Binder design against an archaeal ArsR family transcriptional regulator

Target sequence: MEQKSLLLRLTGDMPLFRIIDFLVENKGMDFTKTDISEGAEISRASLFNCWKELELHGIVKVTRQFGKTKLYTLNSKSLITKRILDLEKALISEALEMASPDLDNNVPVKKGLLLNA

Starting minibinder sequence: DELEKLLDKLAERLLENGKYSKEQKKEMKEKFDEFEYYMDKAKKGDREASDEMRILAKEIKKIIGNPGLQQLLYEIINLLIIKYLN

Predicted structure:
């Protein structure tokens, strides 16, 4: 059973960031907007409300087009995407630096704050 | 590379962890070594290598057991795939 990403735990479980997580999790594939709404587990209305922000910040890019239907993937080259991924790296690094791998073994965790749990 | 250092740090902490049996540590080490093999193929443009990386990650996650550490592995691997698939 998967937990929410560290990013979602920091930002809150917001449709915009659910889309980003979905695209990060599935890098190497492209998707229609409908596929994205289903994969991110958000309504099409929520996706529509977010879409201008995703495009504005260059977070998504078109990979293929068939008539009017566009396929999208994460734009890992955009500055905003890079900074979001840098934030996720920082959250991971912080969690590893301060957390013990033995969290479920009764070895005391020095500081639980790193895990945000 | 910072992401590879994070993966190495996670692997080192898991392999030093007294919770895991000698057999579990051996299996984890073999899976991490195999993961690095496919990561090197992904760096060279093998688009299918990312599928093998994800399979190996799932196998390592099963041994880990701890949900927080499983999530860390998952996020590190996803970021590595983004870096090397493009």
């Amino acid at each position: 059973m998967e937990q929410k990403s560290l990013l979602l735990r920091l930002t809150g479980d917001m449709p915009l960031f659910r889309i980003i997580d979905f695209l990060v999790e599935n890098k190497g594939m492209d998707f229609t907007k409908t596929d994205i709404s289903e994969g991110a587990e958000i309504s099409r209305a929520s996706l529509f409300n977010c879409w201008k922000e995703l495009e504005l910040h260059g977070i998504v890019k078109v990979t293929r087009q068939f008539g009017k239907t566009k396929l999208y993937t994460l734009n890992s080259k955009s500055l905003i995407t890079k900074r979001i991924l840098d934030l996720e790296k920082a959250l991971i690094s912080e969690a590893l630096e301060m957390a013990s791998p033995d969290l479920d073994n009764n070895v005391p965790v020095k500081k639980g704050l790193l895990l945000n749990a | 590379d910072e992401l590879e250092k994070l993966l190495d740090k996670l692997a080192e902490r898991l392999l030093e962890n007294g919770k895991y049996s000698k057999e579990q540590k051996k299996e984890m080490k073999e899976k991490f070594d195999e993961f690095e093999y496919y990561m090197d193929k992904a760096k060279k443009g093998d688009r299918e290598a990312s599928d093998e990386m994800r399979i190996l990650a799932k196998e390592i996650k099963k041994i880990i057991g701890n949900p927080g550490l499983q999530q860390l592995l998952y996020e590190i691997i996803n970021l590595l795939i983004i870096k090397y698939l493009n």

All structures here, and all judgments that binding rises, falls or holds steady, are computed rather than measured.

In the starting binder, the first template, R13 in helix 1 hydrogen-bonds to the backbone of target L96 and A99 and touches P101, while I76 in helix 4 rests on target I92. How does a design with R13W and I76A bind by comparison? It is predicted to bind far more weakly and is dropped. No reliable bound structure emerges, so the loss of hydrogen bonds and nonpolar packing is only a possible explanation.

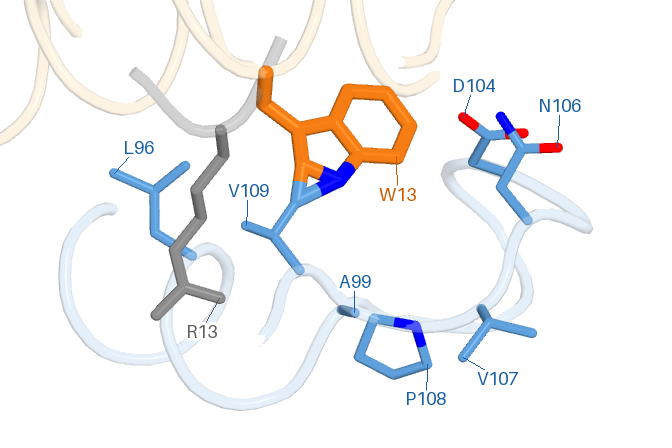
R13W near target L96, A99 and D104, with the old side chain gray, the new one orange and target residues blue. Throughout, dashed lines are the polar contacts of just the one model drawn; the text follows the consensus of the predictions, so the two can differ.

Binder Y74 in helix 4 touches and hydrogen-bonds to target E25, and the terminal N86 hydrogen-bonds to target S76. If the binder carried Y74K and N86D, would binding get stronger? Yes, predicted binding is far stronger, and this design becomes the template. K74 forms a salt bridge with target E25, while D86 forms one with target K27 and keeps the S76 bond. Pairing opposite charges probably helps, though neither mutation is tested alone.

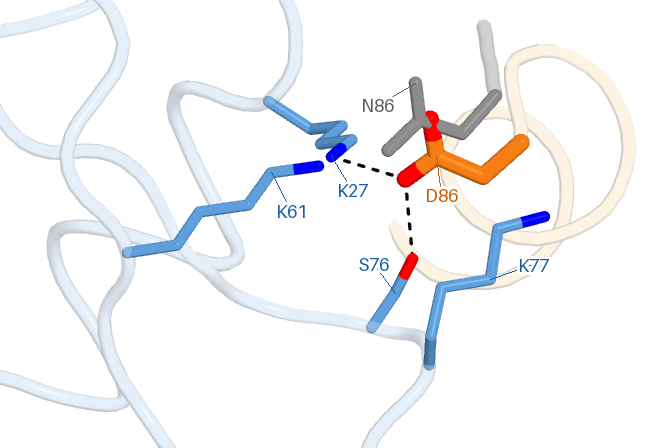
N86D with target K27, K61, S76 and K77.

In helix 4, binder E75 touches target S5, L6 and I92, hydrogen-bonds to the L6 backbone and lies near the like-charged E88. Binder L79 lies against target L85, E88 and K89. Is binding gained or reduced with E75K and L79R? Predicted binding is greatly reduced, so the template stays. Both new residues form salt bridges with target E88, and K75 also pairs with target E25, but the binder shifts. Placing R79 beside the positive target K89 may outweigh those gains.

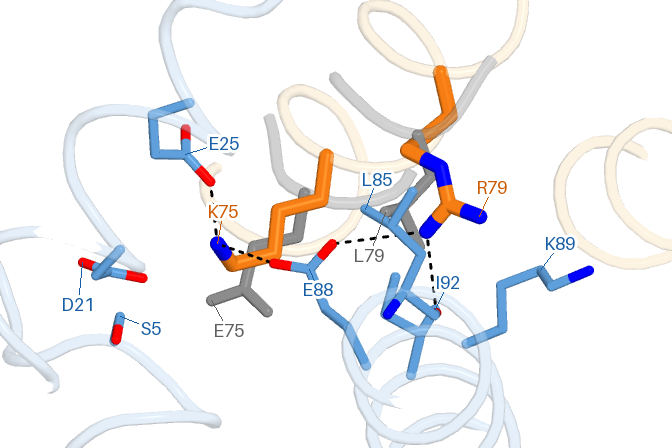
E75K and L79R with target E25, L85, E88, K89 and I92.

In helix 1, binder L10 touches target L96, while E16 has no lasting contact. Could L10M and E16S weaken the interaction? That is unlikely, as predicted binding stays similar, and the template is kept. M10 still meets target L96 and S16 stays free, suggesting that another flexible nonpolar side chain can do this leucine's job.

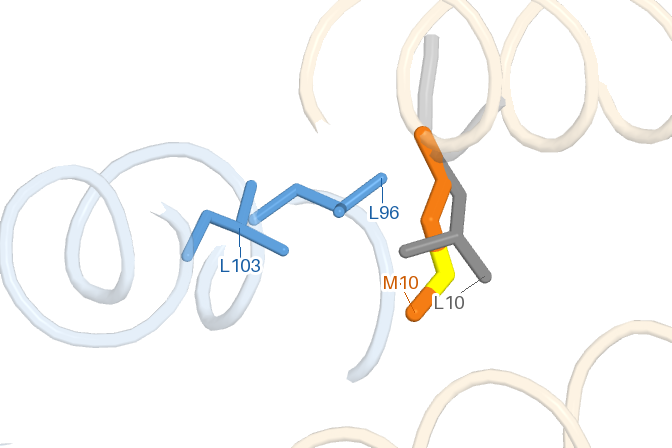
L10M with target L96 and L103.

In the template, binder R13 bonds to the target L96 backbone and touches S100, while binder E75 meets target S5, L6 and I92. Does binding go down after R13Q and E75W? Yes, it is predicted to fall, and neither is kept. Q13 hydrogen-bonds to target S100, and W75 spreads across target S5, D21, V24, E88 and I92. Both original backbone bonds disappear, and the tryptophan's wider reach apparently does not compensate.

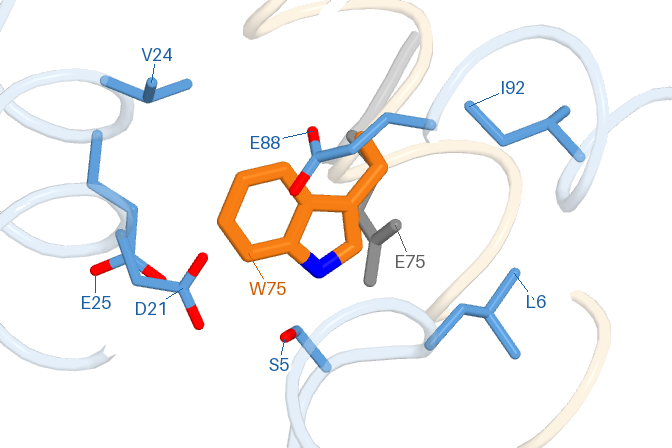
E75W with target S5, D21, V24, E88 and I92.

Binder L10 contacts target L96, and binder D86 links to target K27 and S76. Does the binder attach better after L10I and D86Q? No, it is expected to attach less well, so the template stands. I10 keeps the L96 contact, but Q86 loses the salt bridge and only grazes S76. Losing the negative charge is a plausible cause, although isoleucine may contribute.

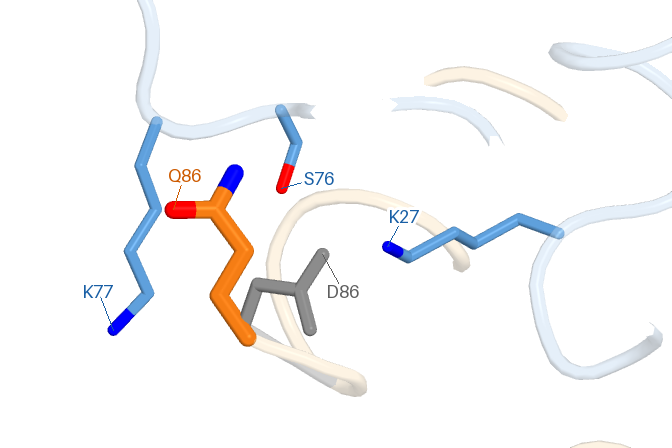
D86Q with target K27, S76 and K77.

Binder K74 and D86 form salt bridges with target E25 and K27, respectively. How does a design with K74Y and D86G compare with the template? Its computed binding is far weaker, and it is discarded. Y74 finds no steady partner, and G86 holds target S76 only through a backbone hydrogen bond. Both bridges are gone, supporting the idea that together they drive the earlier gain.

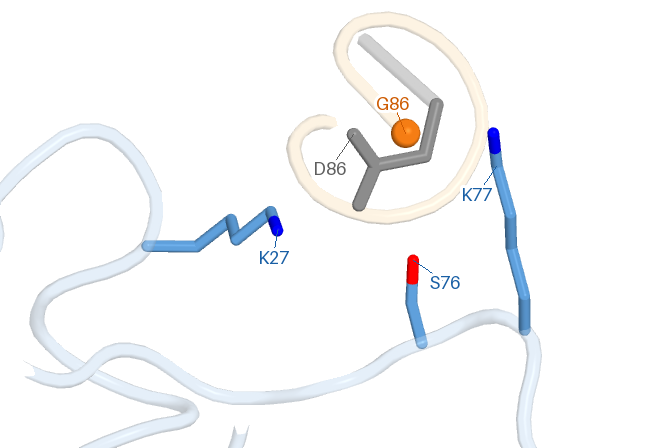
D86G with target K27, S76 and K77.

Binder E75 bonds to the target L6 backbone and, like its neighbor I76, touches target I92. Would E75Q and I76N strengthen binding? No, predicted binding stays about the same, as does the template. Q75 preserves the packing and backbone bond without a negative charge near target E88, while N76 only brushes I92. Relief of repulsion may offset poorer packing, or both effects may be small.

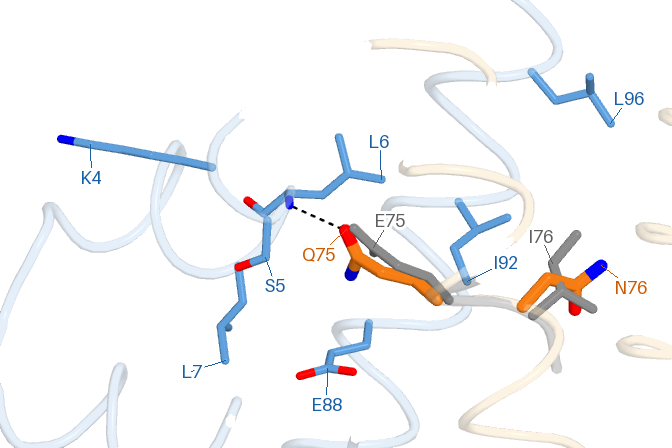
E75Q and I76N with target S5, L6, E88 and I92.

K19, in a binder loop, forms a salt bridge with target D104, and Q71 in helix 4 touches target Q3. Is binding gained or reduced with K19H and Q71E? Neither, as the prediction is about level, and the template remains. E71 still touches Q3, while H19 has no lasting contact. The bridge to D104 therefore seems dispensable.

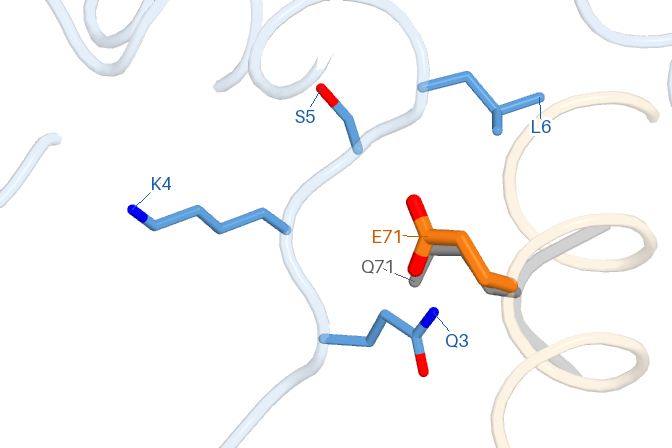
Q71E with target Q3, K4, S5 and L6.

Binder R13 and E75 hydrogen-bond to the target backbone at L96 and L6, respectively. Could R13K and E75D weaken the interaction, even though both preserve charge? Yes, the predicted loss is large, and the design is dropped. K13 touches target L96 and bonds to the A99 backbone. D75 keeps target I92 but loses S5 and L6. The shorter acid may suffer repulsion from target E88 with no hydrogen bond in return.

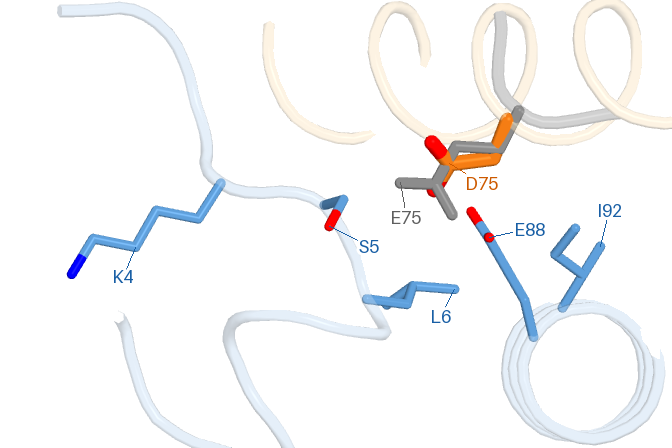
E75D with target S5, L6, E88 and I92.

In helix 4, binder L69 rests on target L103, and binder L72 on target A95 and L96. Does binding go down with L69V and L72Q? Yes, modelled binding falls, so the template is unchanged. V69 loses steady contact, and Q72 hardly reaches A95 and L96. A shorter side chain and a polar one probably cover this nonpolar surface less well.

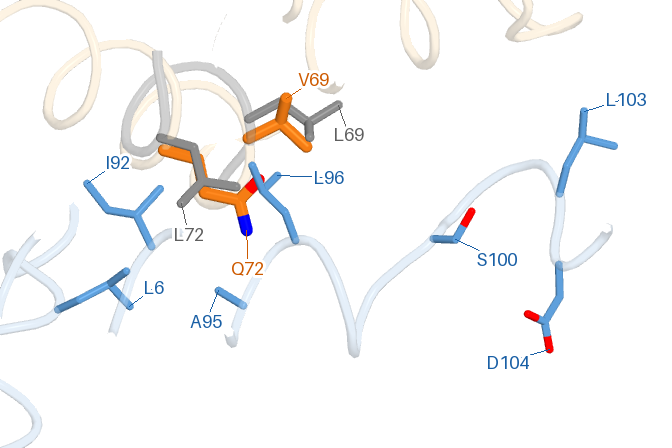
L72Q and L69V with target A95, L96 and L103.

Binder I77 and K83 lie in helix 4 without lasting target contacts. Does the binder attach better after I77V and K83Q? Yes, it is predicted to attach better, and this design becomes the template. Neither new residue engages the target, and the binder loses E2's salt bridge to target K89 and L69's contact with target L103. The contacts do not explain the gain.

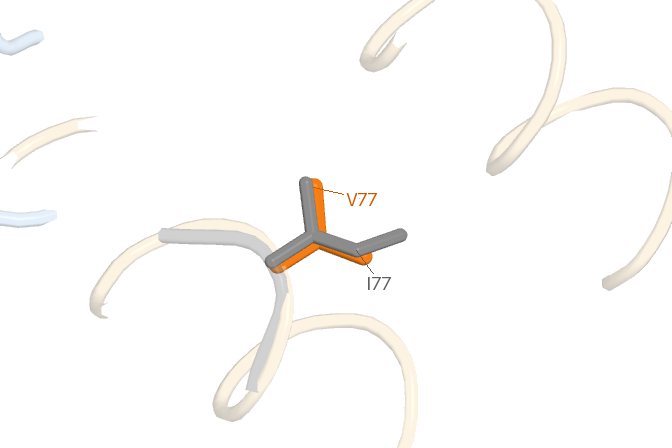
I77V, with no target residue close enough to be drawn.

Binder loop residue N17 has no steady partner, while binder E75 still meets target S5, L6 and I92. How does a design with N17W and E75D bind compared with the new template? It is predicted to bind far more weakly and is set aside. W17 only skims target L103, D75 again loses S5 and L6 while lying near target E88, and the binder shifts. A second large loss casts suspicion on aspartate, though it never appears alone.

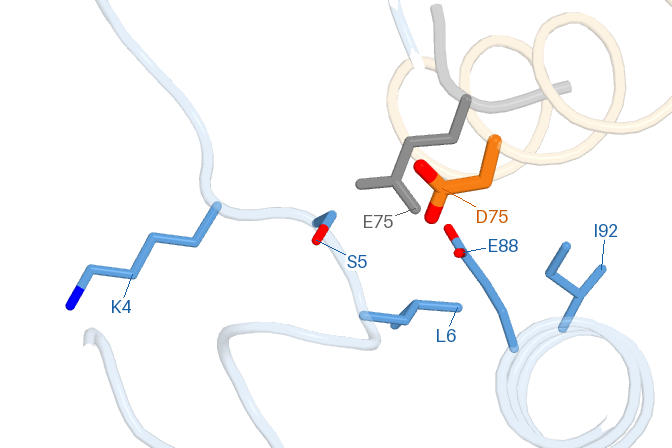
E75D with target K4, S5, L6, E88 and I92.

Binder R13 now bonds to the target backbone at A99, and R54 in helix 3 does so at K27. If the binder carried R13N and R54H, would binding get stronger? No, it is expected to weaken, and the template holds. N13 hydrogen-bonds to target S100 and touches L103, while H54 makes no steady contact. Arginine's long reach to the backbone may matter at either site.

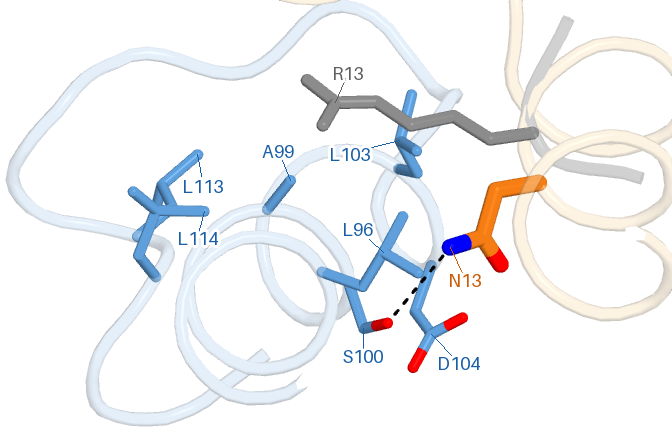
R13N with target L96, A99, S100 and L103.

Binder L72 covers target A95 and L96, and binder L79 covers target L85, E88 and K89. Is binding gained or reduced with L72F and L79P? Computed binding is sharply reduced, and neither is kept. The complex cannot be modelled reliably, so the new contacts are unknown. Proline lacks the backbone hydrogen that a helix needs and may disrupt helix 4, though phenylalanine's bulk could also interfere.

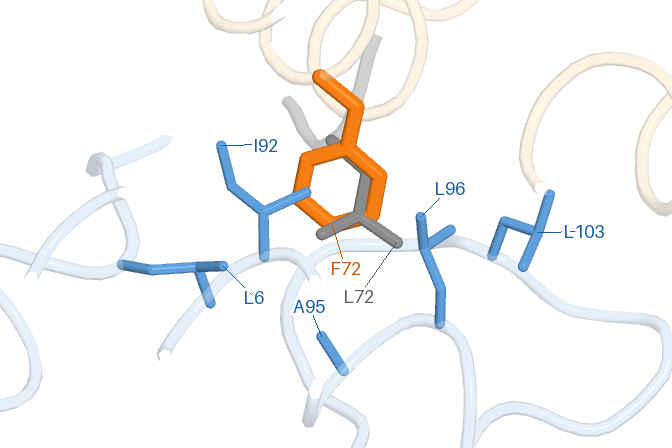
L72F with target L6, I92, A95 and L96.

Binder L72 sits against target A95 and L96, while binder E75 touches target S5, L6 and I92 and bonds to the L6 backbone. Could L72I and E75A weaken the interaction? That is unlikely, as predicted binding strengthens, and this design becomes the template. I72 keeps leucine's partners, and A75 nestles against target E88 and I92. Binder Q71 gains a bond to the target Q3 backbone and contact with K4, and binder N78 reaches target V24. A small neutral residue may let the helix settle beside E88, making the L6 bond dispensable, but I72 could share the credit.

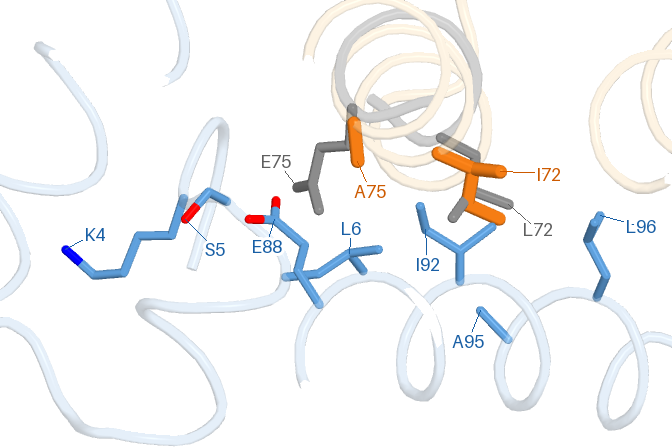
L72I and E75A with target E88, I92, A95 and L96.

Binder L6 in helix 1 lies against target I92, S93 and L96, and binder Q71 holds target Q3 and K4. Does binding go down after L6E and Q71P? Yes, it is predicted to drop, so the template stays. E6 keeps those neighbors and hydrogen-bonds to S93, but P71 trades its partners for target L6, and the binder shifts. A charge on a largely nonpolar patch, or the lost Q3 backbone bond, could be responsible.

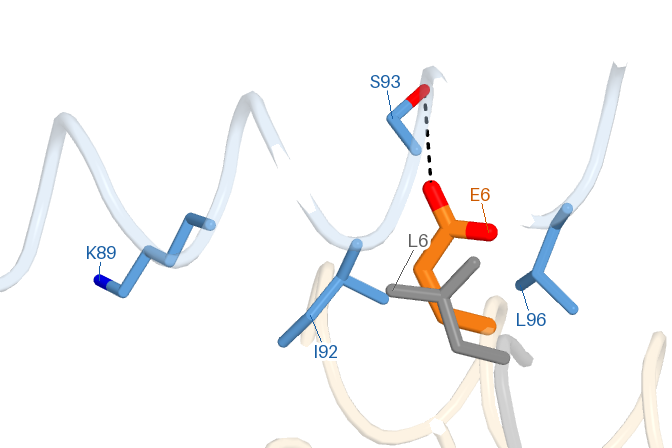
Binder L6E with target K89, I92, S93 and L96.

Binder Q71 bonds to the target Q3 backbone, and binder L79 touches target L85, E88 and K89. Does the binder attach better after Q71M and L79M? No, it is predicted to attach far less well, and both are dropped. M71 touches target Q3 and S5 without the bond, and M79 keeps leucine's partners. The binder shifts, and its L6, A75 and N78 lose target L96, E88 and V24, respectively, suggesting a poorer fit across the interface.

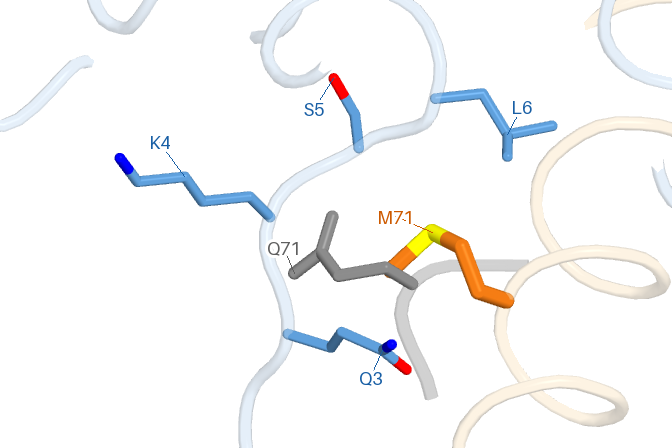
Q71M with target Q3, K4, S5 and L6.

The best design carries L72I, Y74K, E75A, I77V, K83Q and N86D. It is predicted to bind far better than the starting binder, with a confidently modelled interface.

Final sequence: DELEKLLDKLAERLLENGKYSKEQKKEMKEKFDEFEYYMDKAKKGDREASDEMRILAKEIKKIIGNPGLQQILKAIVNLLIIQYLD

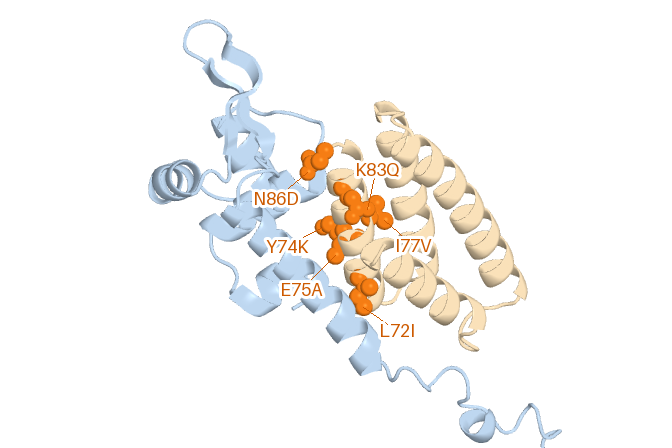
The final complex, with the target pale blue, the binder pale orange and side chains that differ from the start as orange spheres.

The predictions favor nonpolar side chains along the target helix from L85 to L96, supplied by binder L3, L6, L10, I72, A75, I76, L79 and I82. Position 75 suits a small neutral residue, at least alongside I72. Around this core, they favor a positive residue at binder 74 facing target E25 and a negative one at 86 facing target K27. Binder R54 and Q71 add hydrogen bonds to the target backbone.

The predictions disfavor designs that remove those two salt bridges, replace L79, put polar side chains at binder 6 or 72, or put aspartate, lysine or tryptophan at 75. Because the mutations come in pairs, each single-position preference is an inference. Overall, the predictions favor matching charges at the edge while keeping the nonpolar core seated.